# Recognition of a transposase by a nanobody

Target, a transposase or one domain of it: MRMFIDLPAVYLHRDPIDFRVGIDGLAARVEQEMALSPLTGALFIFTNRRRDRVKILYWDQTGFALWVKRLEAARFAWPRKVSEAVLTLSEDQLQWLLAGYDITLMKPHPSLVYQRVS

Starting nanobody, with both chains numbered sequentially: QVQLQESGGGLVQAGGSLTLSCAVSGLSLSRYSVGWFRQAPGKEREFVAAITRSDGRTYYTDSVKGRFTISRDNAKNTVFLQMNSLKPEDTAVYYCAAGYGINLNGQVKERYYNYWGQGTQVTVSS

Folding the sequences together gives this model.
């Protein structure tokens, strides 16, 4: 199963954190710094100061899961010049961030909403 | 212990006006996007209006644009929805919600809102 199919809300913690904390430390950051419950099934995304790692914390109804990616020769293009301490990402923006794009510079085509299919 | 409480709903004749209020306790509205949603009987809950936390930009669904105005008073921890030129189609339960409800594309989605009020009934008679 692909981790990111049919995602709930995706929240990015703008400021880098010290990745020596474990799951409980990340959950505490969600509560204390993002002012959200870490138990909703949303994805909470963090990076370290070097921006060569990403951690994604989420609750899967039986426990916390932690997804980790390390870039071996690059850094993520993390959104640092925004005023908001927490950013909400679309599913596409999450995929683009993980692929190394600077998502603050990307402007996709507007989504069309059709009122009915019958 | 976070609570959002709507008020100001009621019965109004078509063409009339109402102001809905959403009083918030247990969190500071300056940290959240606030939105209004509505649900008519037998329909899905739909987005009405939202205001951002940082720069105060406002977003409206097309059917209310020009008639409804969202605003907030951070000192009173209260959000308002001024509804003018009401139509029978505006009849619904109106909910306020708070969260990080607007993504970087400017899209507003119900699932981005984490805290919800109980709703207030607005009925517009012809």
């Amino acid at each position: 199963m692909r981790m990111f199919i049919d995602l709930p809300a995706v929240y990015l913690h703008r400021d880098p954190i010290d990745f020596r904390v474990g799951i409980d430390g990340l959950a505490a950051r969600v509560e204390q710094e993002m002012a959200l419950s870490p138990l909703t099934g949303a994805l909470f995304i963090f990076t370290n100061r070097r921006r060569d790692r990403v951690k994604i914390l989420y609750w899967d109804q039986t426990g916390f899961a932690l997804w980790v990616k390390r870039l071996e020769a690059a850094r993520f293009a993390w959104p640092r010049k925004v005023s908001e301490a927490v950013l909400t990402l679309s599913e596409d923006q999450l995929q683009w961030l993980l692929a190394g794009y600077d998502i603050t510079l990307m402007k996709p085509h507007p989504s069309l909403v059709y009122q009915r299919v019958s | 212990q976070v609570q959002l409480q709507e008020s100001g709903g009621g019965l109004v004749q078509a063409g009339g006006s109402l102001t809905l209020s959403c009083a918030v306790s247990g969190l500071s509205l300056s940290r959240y996007s606030v939105g209004w949603f509505r649900q008519a009987p037998g329909k899905e809950r739909e987005f009405v209006a939202a205001i951002t936390r940082s720069d105060g930009r406002t977003y409206y669904t097309d059917s209310v644009k020009g008639r409804f105005t969202i605003s907030r008073d951070n000192a009173k921890n209260t959000v308002f929805l001024q509804m003018n030129s009401l139509k029978p189609e505006d009849t619904a339960v109106y909910y306020c919600a708070a969260g990080y409800g607007i993504n970087l594309n400017g899209q507003v989605k119900e699932r981005y809102y984490n805290y919800w009020g109980q709703g207030t009934q607005v009925t517009v008679s012809s």

All structures and changes in binding described here were computed, and none was checked by experiment.

## CDR3 along the target's strands

The N103V replacement was predicted to destabilize the complex greatly. Binder Asn103 had lain against Thr88 and Leu89 on a target strand, whereas the valine mutant could not be placed reliably. The site may need a polar amide or tolerate a β-branched side chain poorly.

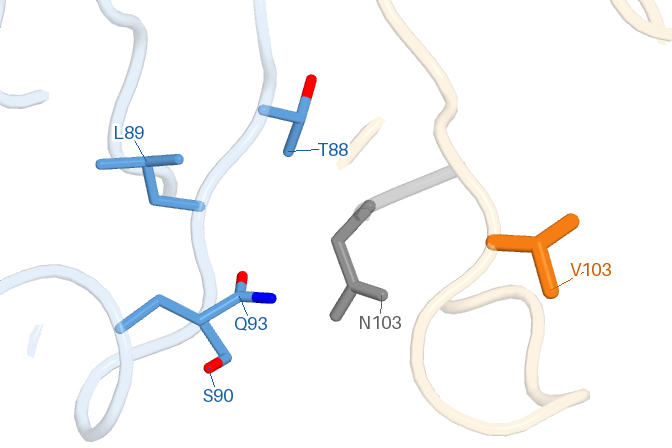
N103V overlaid on the earlier pose near target Thr88 and Leu89, with the old side chain gray, the new one orange and target residues blue. Throughout, dashed lines are the polar contacts of just the one model drawn; only those that persist from model to model count as bonds in the text.

The Y100L and N103K mutant fell far below the incumbent in silico. Binder Tyr100 had nestled among target Tyr11, Met34, Leu36 and Val86, hydrogen-bonding to the Met34 backbone and, through its own backbone, to Thr88. Leucine offered neither ring nor hydroxyl, but with two changes and no dependable pose, the cause remained open.

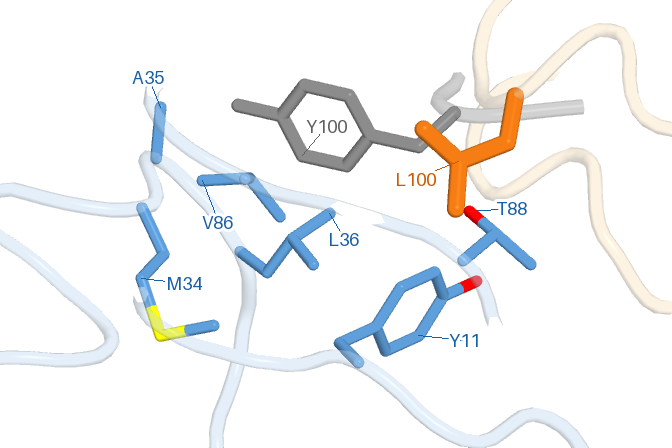
Y100L overlaid on the earlier pose, with target Tyr11, Met34, Leu36 and Val86.

Y112W outperformed the incumbent in silico and replaced it. Tryptophan kept the tyrosine's packing on target Ala9 and Thr88 and its backbone hydrogen bond to Tyr11, while also reaching Ser90. The bond to target Gln93 passed from binder Asn105 to Asn103, and binder Leu104 lost its backbone bond with Thr88 and its contact with Leu89. The broader indole surface perhaps outweighed these losses.

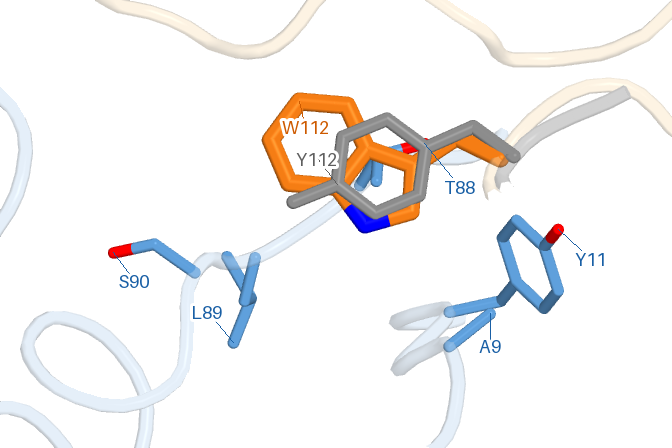
Y112W with target Ala9, Tyr11, Thr88 and Ser90.

With N114F, the nanobody underperformed in silico. Phenylalanine still touched target Leu36 but could not make the asparagine's hydrogen bond to Tyr11. Binder Arg53 picked up a bond to the target's Val86 backbone, which apparently did not offset the lost polarity or added bulk.

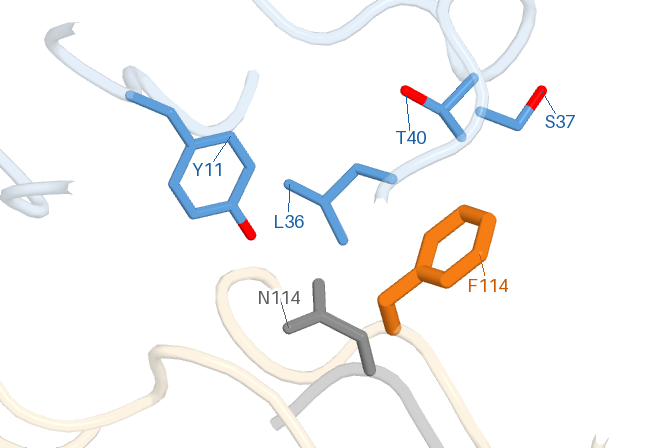
N114F with target Tyr11 and Leu36.

R111K was predicted to stabilize the complex and was carried forward. Like arginine, lysine donated a hydrogen bond to the backbone of target Leu7. It also formed a salt bridge with target Glu91, a plausible source of the gain, although that pairing did not persist in later models.

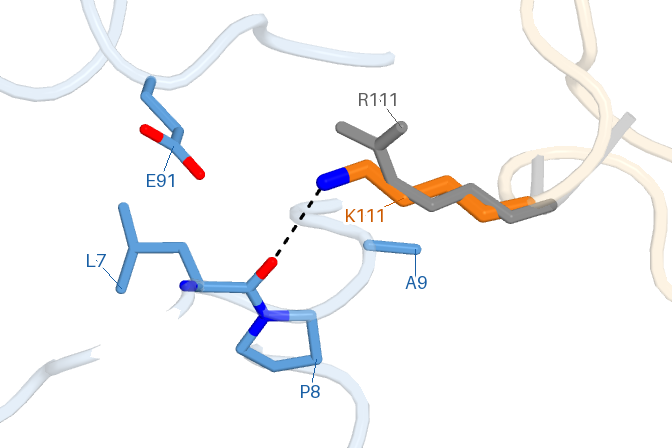
R111K with target Leu7 and Glu91.

## CDR1, CDR2 and the neighboring CDR3 contacts

Combining Y32D with Y100M was predicted to destabilize the complex severely, and no trustworthy pose emerged. Binder Tyr32 and Tyr100 had hydrogen-bonded to the backbone of target Ala35 and Met34, respectively. A short aspartate and a methionine lacking any hydroxyl were unlikely to reproduce those bonds, though their effects could not be separated.

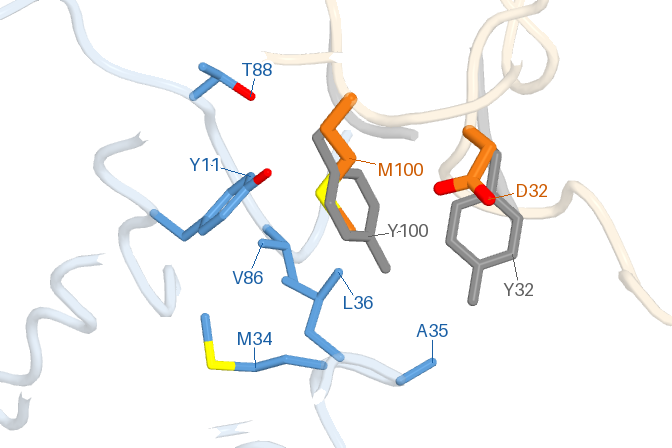
Y100M and Y32D with target Tyr11, Met34, Ala35 and Leu36.

The mutant carrying S54R, Y113F and N114T outperformed the incumbent in silico and succeeded it. Binder Ser54 had hydrogen-bonded to target Glu84; the longer arginine lay against that residue and bonded to the Ser83 backbone. Binder position 113 had no lasting contact before or after. Thr114 kept the packing on target Leu36 without bonding to Tyr11, so that bond seemed dispensable, and bulk may have been phenylalanine's drawback. No single replacement could be credited.

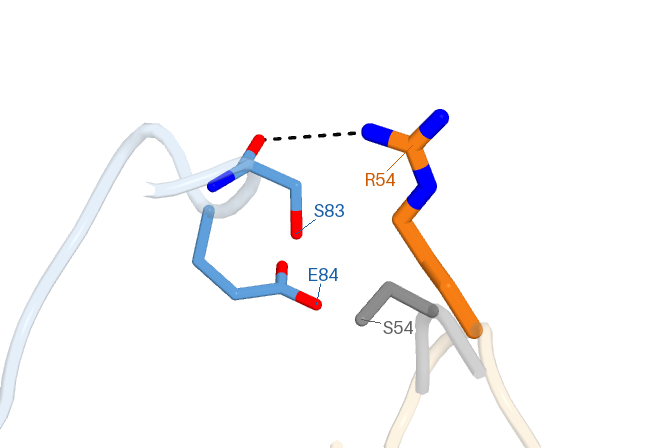
S54R with target Ser83 and Glu84.

N105K underperformed by a wide margin in silico and left the binding mode uncertain. Binder Asn105 had only grazed target Gln93, Met106 and Pro108, contacts too slight to explain the result. A long cation may have been unwelcome near target Lys107.

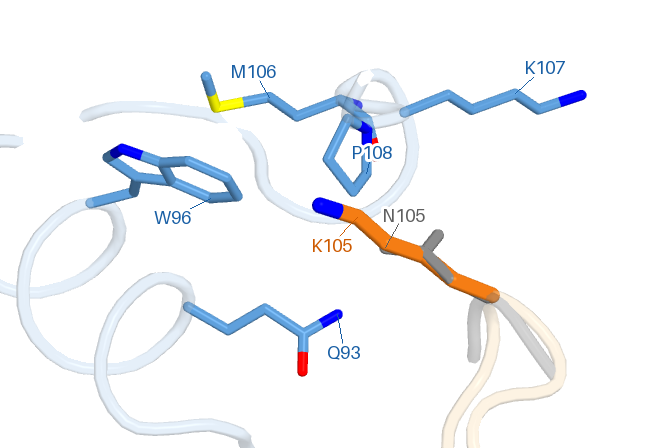
N105K overlaid on the earlier pose, with target Gln93, Met106, Lys107 and Pro108.

Together, R31F, R53G and Y100Q were predicted to destabilize the complex markedly, with no credible pose. Binder Arg31 had merely brushed target Glu33 and Ala35, but Arg53 had formed a salt bridge with Glu84 and a hydrogen bond to the Val86 backbone. Removing that side chain and the Tyr100 ring probably cost more than changing Arg31.

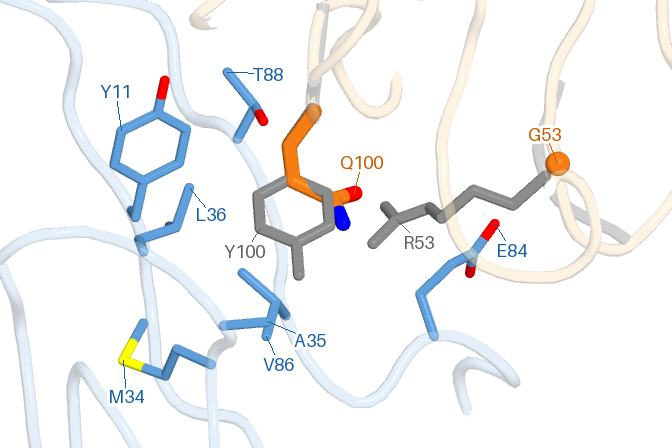
Y100Q and R53G with target Tyr11, Met34, Glu84 and Val86.

Y32I underperformed the incumbent in silico. The tyrosine's bond to the backbone of target Ala35 disappeared, and isoleucine found no stable contact. Binder Leu27 and Tyr115 engaged Ala35 instead, while Arg53 lost its salt bridge with target Glu84. The exposed backbone appeared to suit a long side chain with a polar tip.

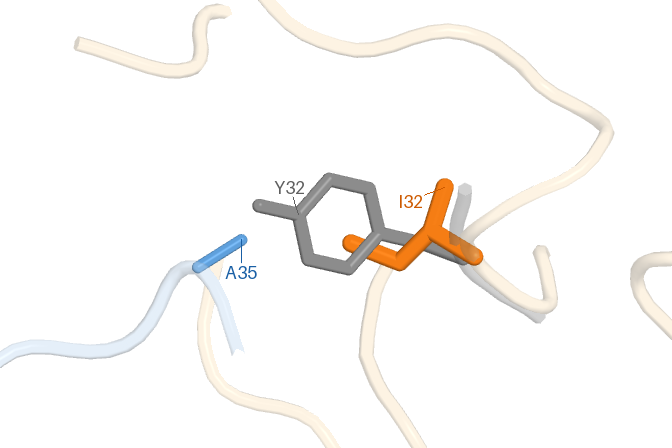
Y32I with target Ala35.

## The central part of CDR3

A large destabilization was predicted for N103T, L104I and K111R combined, and the mutant's placement was unreliable. In the incumbent, binder Asn103 had bonded to target Gln93, Leu104 had packed on target Leu87 and Ile103, and Lys111 had bonded to the Leu7 backbone. Adjacent β-branched residues may have distorted the loop, while the return to arginine undid an earlier gain.

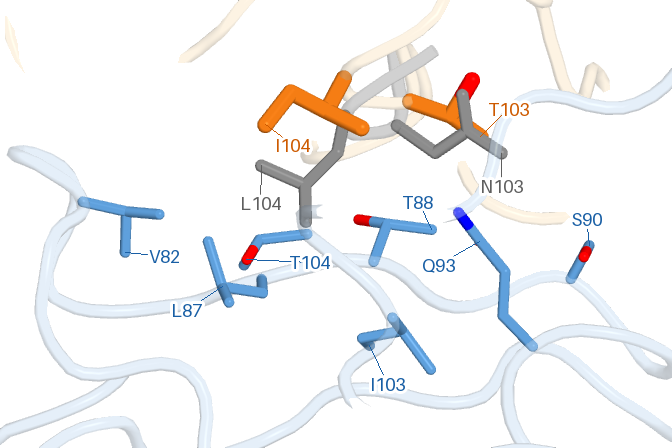
L104I and N103T overlaid on the earlier pose, with target Leu87, Thr88, Gln93 and Ile103.

Y100N alone greatly underperformed in silico. Asparagine kept the contact with target Tyr11 and the backbone bond to Thr88, adding hydrogen bonds to Thr88 and the Val86 backbone. However, it gave up the packing on Met34, Leu36 and Val86 and the bond to Met34, and binder Thr114 slipped off Leu36. Extra polar bonds seemed a poor substitute for a ring filling this largely hydrophobic site.

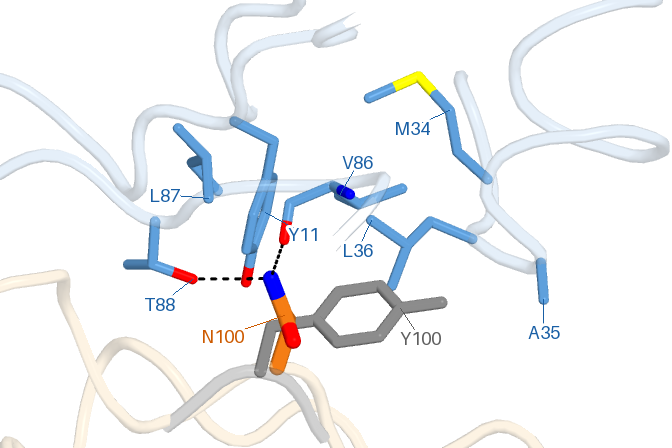
Y100N with target Tyr11, Met34, Leu36, Val86 and Thr88.

N105R was predicted to destabilize the complex strongly and yielded no convincing pose. The light contacts of binder Asn105 again offered little explanation. That lysine and arginine behaved alike pointed to length or positive charge, although a role for asparagine in shaping the loop was also possible.

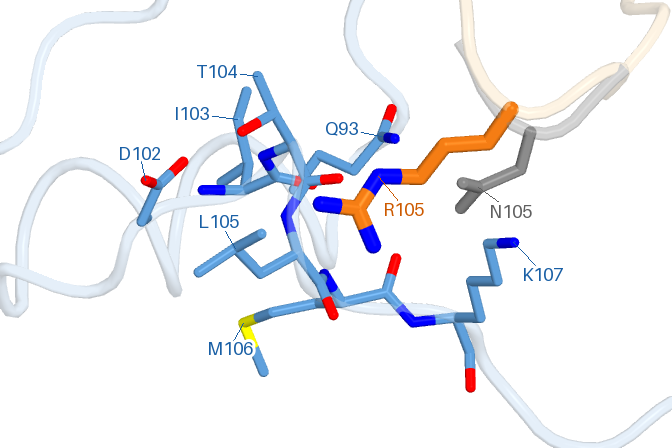
N105R overlaid on the earlier pose, with target Gln93, Met106 and Lys107.

## The rim and the strand-facing side chains

S33D with Y115F was predicted to stabilize the complex, and this mutant became the incumbent. Binder position 33 had no persistent target contact in either form, and Phe115 skimmed target Ala35 as tyrosine had. Binder Arg53 lost its salt bridge with Glu84, and Arg54 its bond to the Ser83 backbone. The contacts did not account for the gain.

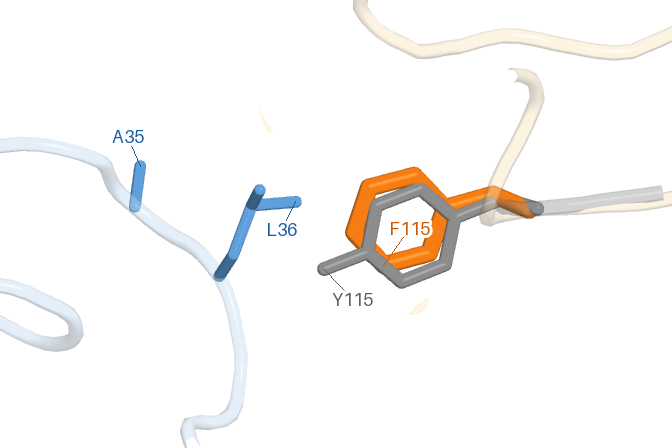
Y115F with target Ala35 and Leu36.

N103V paired with the reversion W112Y underperformed badly in silico. Valine packed on target Thr88, Leu89 and Ser90 but forfeited the asparagine's bond to Gln93. Tyrosine lost the tryptophan's contact with Ser90, while gaining packing on target Tyr11 and a bond to the Leu89 backbone. Binder Leu104 recovered its backbone bond with Thr88 and packed on target Leu89 and Ile103. These additions did not rescue two replacements that earlier mutants had each shown to be disfavored.

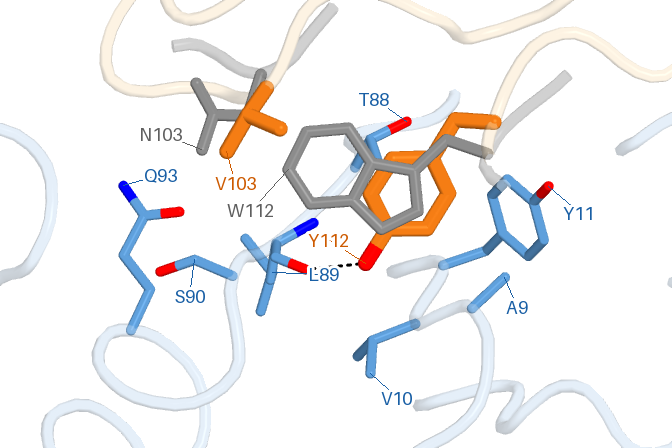
W112Y and N103V with target Ala9, Tyr11, Thr88, Ser90 and Gln93.

D55E was predicted to leave the stability of the complex essentially unchanged, and the incumbent was kept. Neither acidic side chain engaged the target consistently, so an extra methylene presumably mattered little.

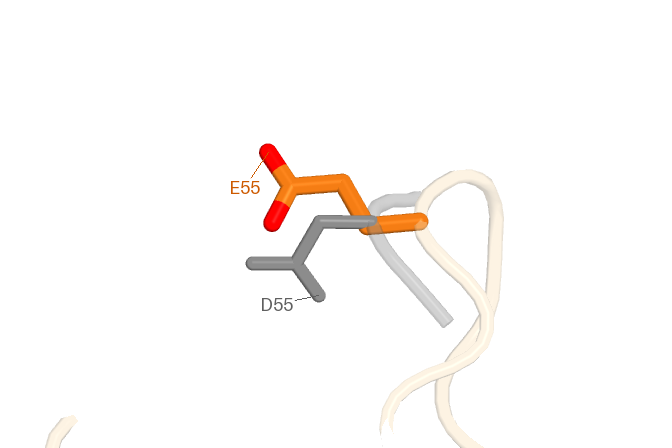
D55E, with no target residue close enough to be drawn.

On its own, R53G was predicted to destabilize the complex sharply, leaving no well-defined pose. Binder Arg53 had rested on target Glu84 and hydrogen-bonded to the Val86 backbone. Glycine had no side chain for either role and may also have loosened CDR2.

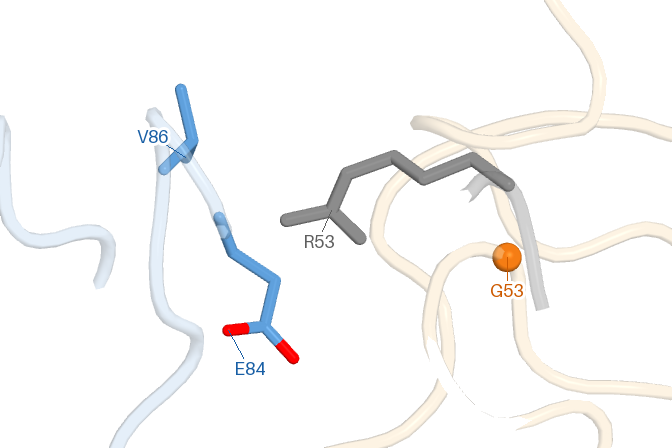
R53G with target Glu84 and Val86.

## The interface as a whole

The best design carried S33D, S54R, R111K, Y112W, Y113F, N114T and Y115F. It far outperformed the starting nanobody in silico, and its interface was modelled with confidence.

Final sequence: QVQLQESGGGLVQAGGSLTLSCAVSGLSLSRYDVGWFRQAPGKEREFVAAITRRDGRTYYTDSVKGRFTISRDNAKNTVFLQMNSLKPEDTAVYYCAAGYGINLNGQVKEKWFTFWGQGTQVTVSS

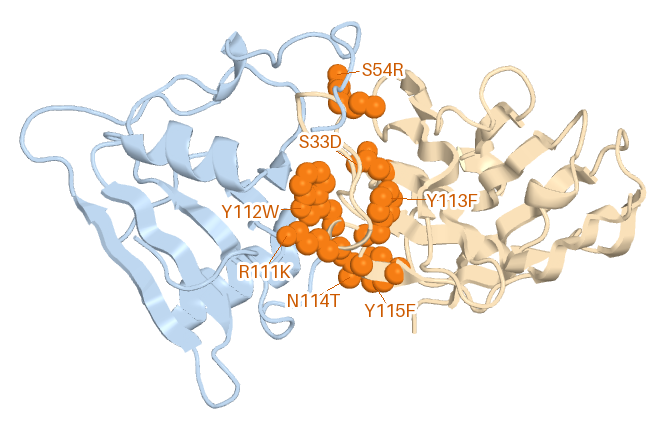
The final complex, with the target pale blue, the binder pale orange and the side chains that differ from the start as orange spheres.

The predictions favored a binder that covered the target's Tyr11 and Val86–Leu89 strands and hydrogen-bonded to exposed backbone nearby. Binder Tyr100 was central, setting its ring among target Tyr11, Met34, Leu36 and Val86 while bonding to Met34. Binder Arg53 supplied the reach to Glu84 and the Val86 backbone, and Asn103 a compact amide beside Thr88 and Gln93. Tyrosine was preferred at binder position 32, facing target Ala35; tryptophan at 112, spanning Ala9, Thr88 and Ser90; and lysine at 111, by the Leu7 backbone. Binder Leu104, Arg54 and Thr114 contacted target Leu87, Ser83 and Leu36, respectively, but their individual worth was not isolated.

The models argued against stripping the ring from binder Tyr100 or Tyr32, truncating Arg53, and placing valine at 103, a long cation at 105 or phenylalanine at 114. New contacts alone did not assure better predicted binding, especially when they came at the expense of these anchoring side chains.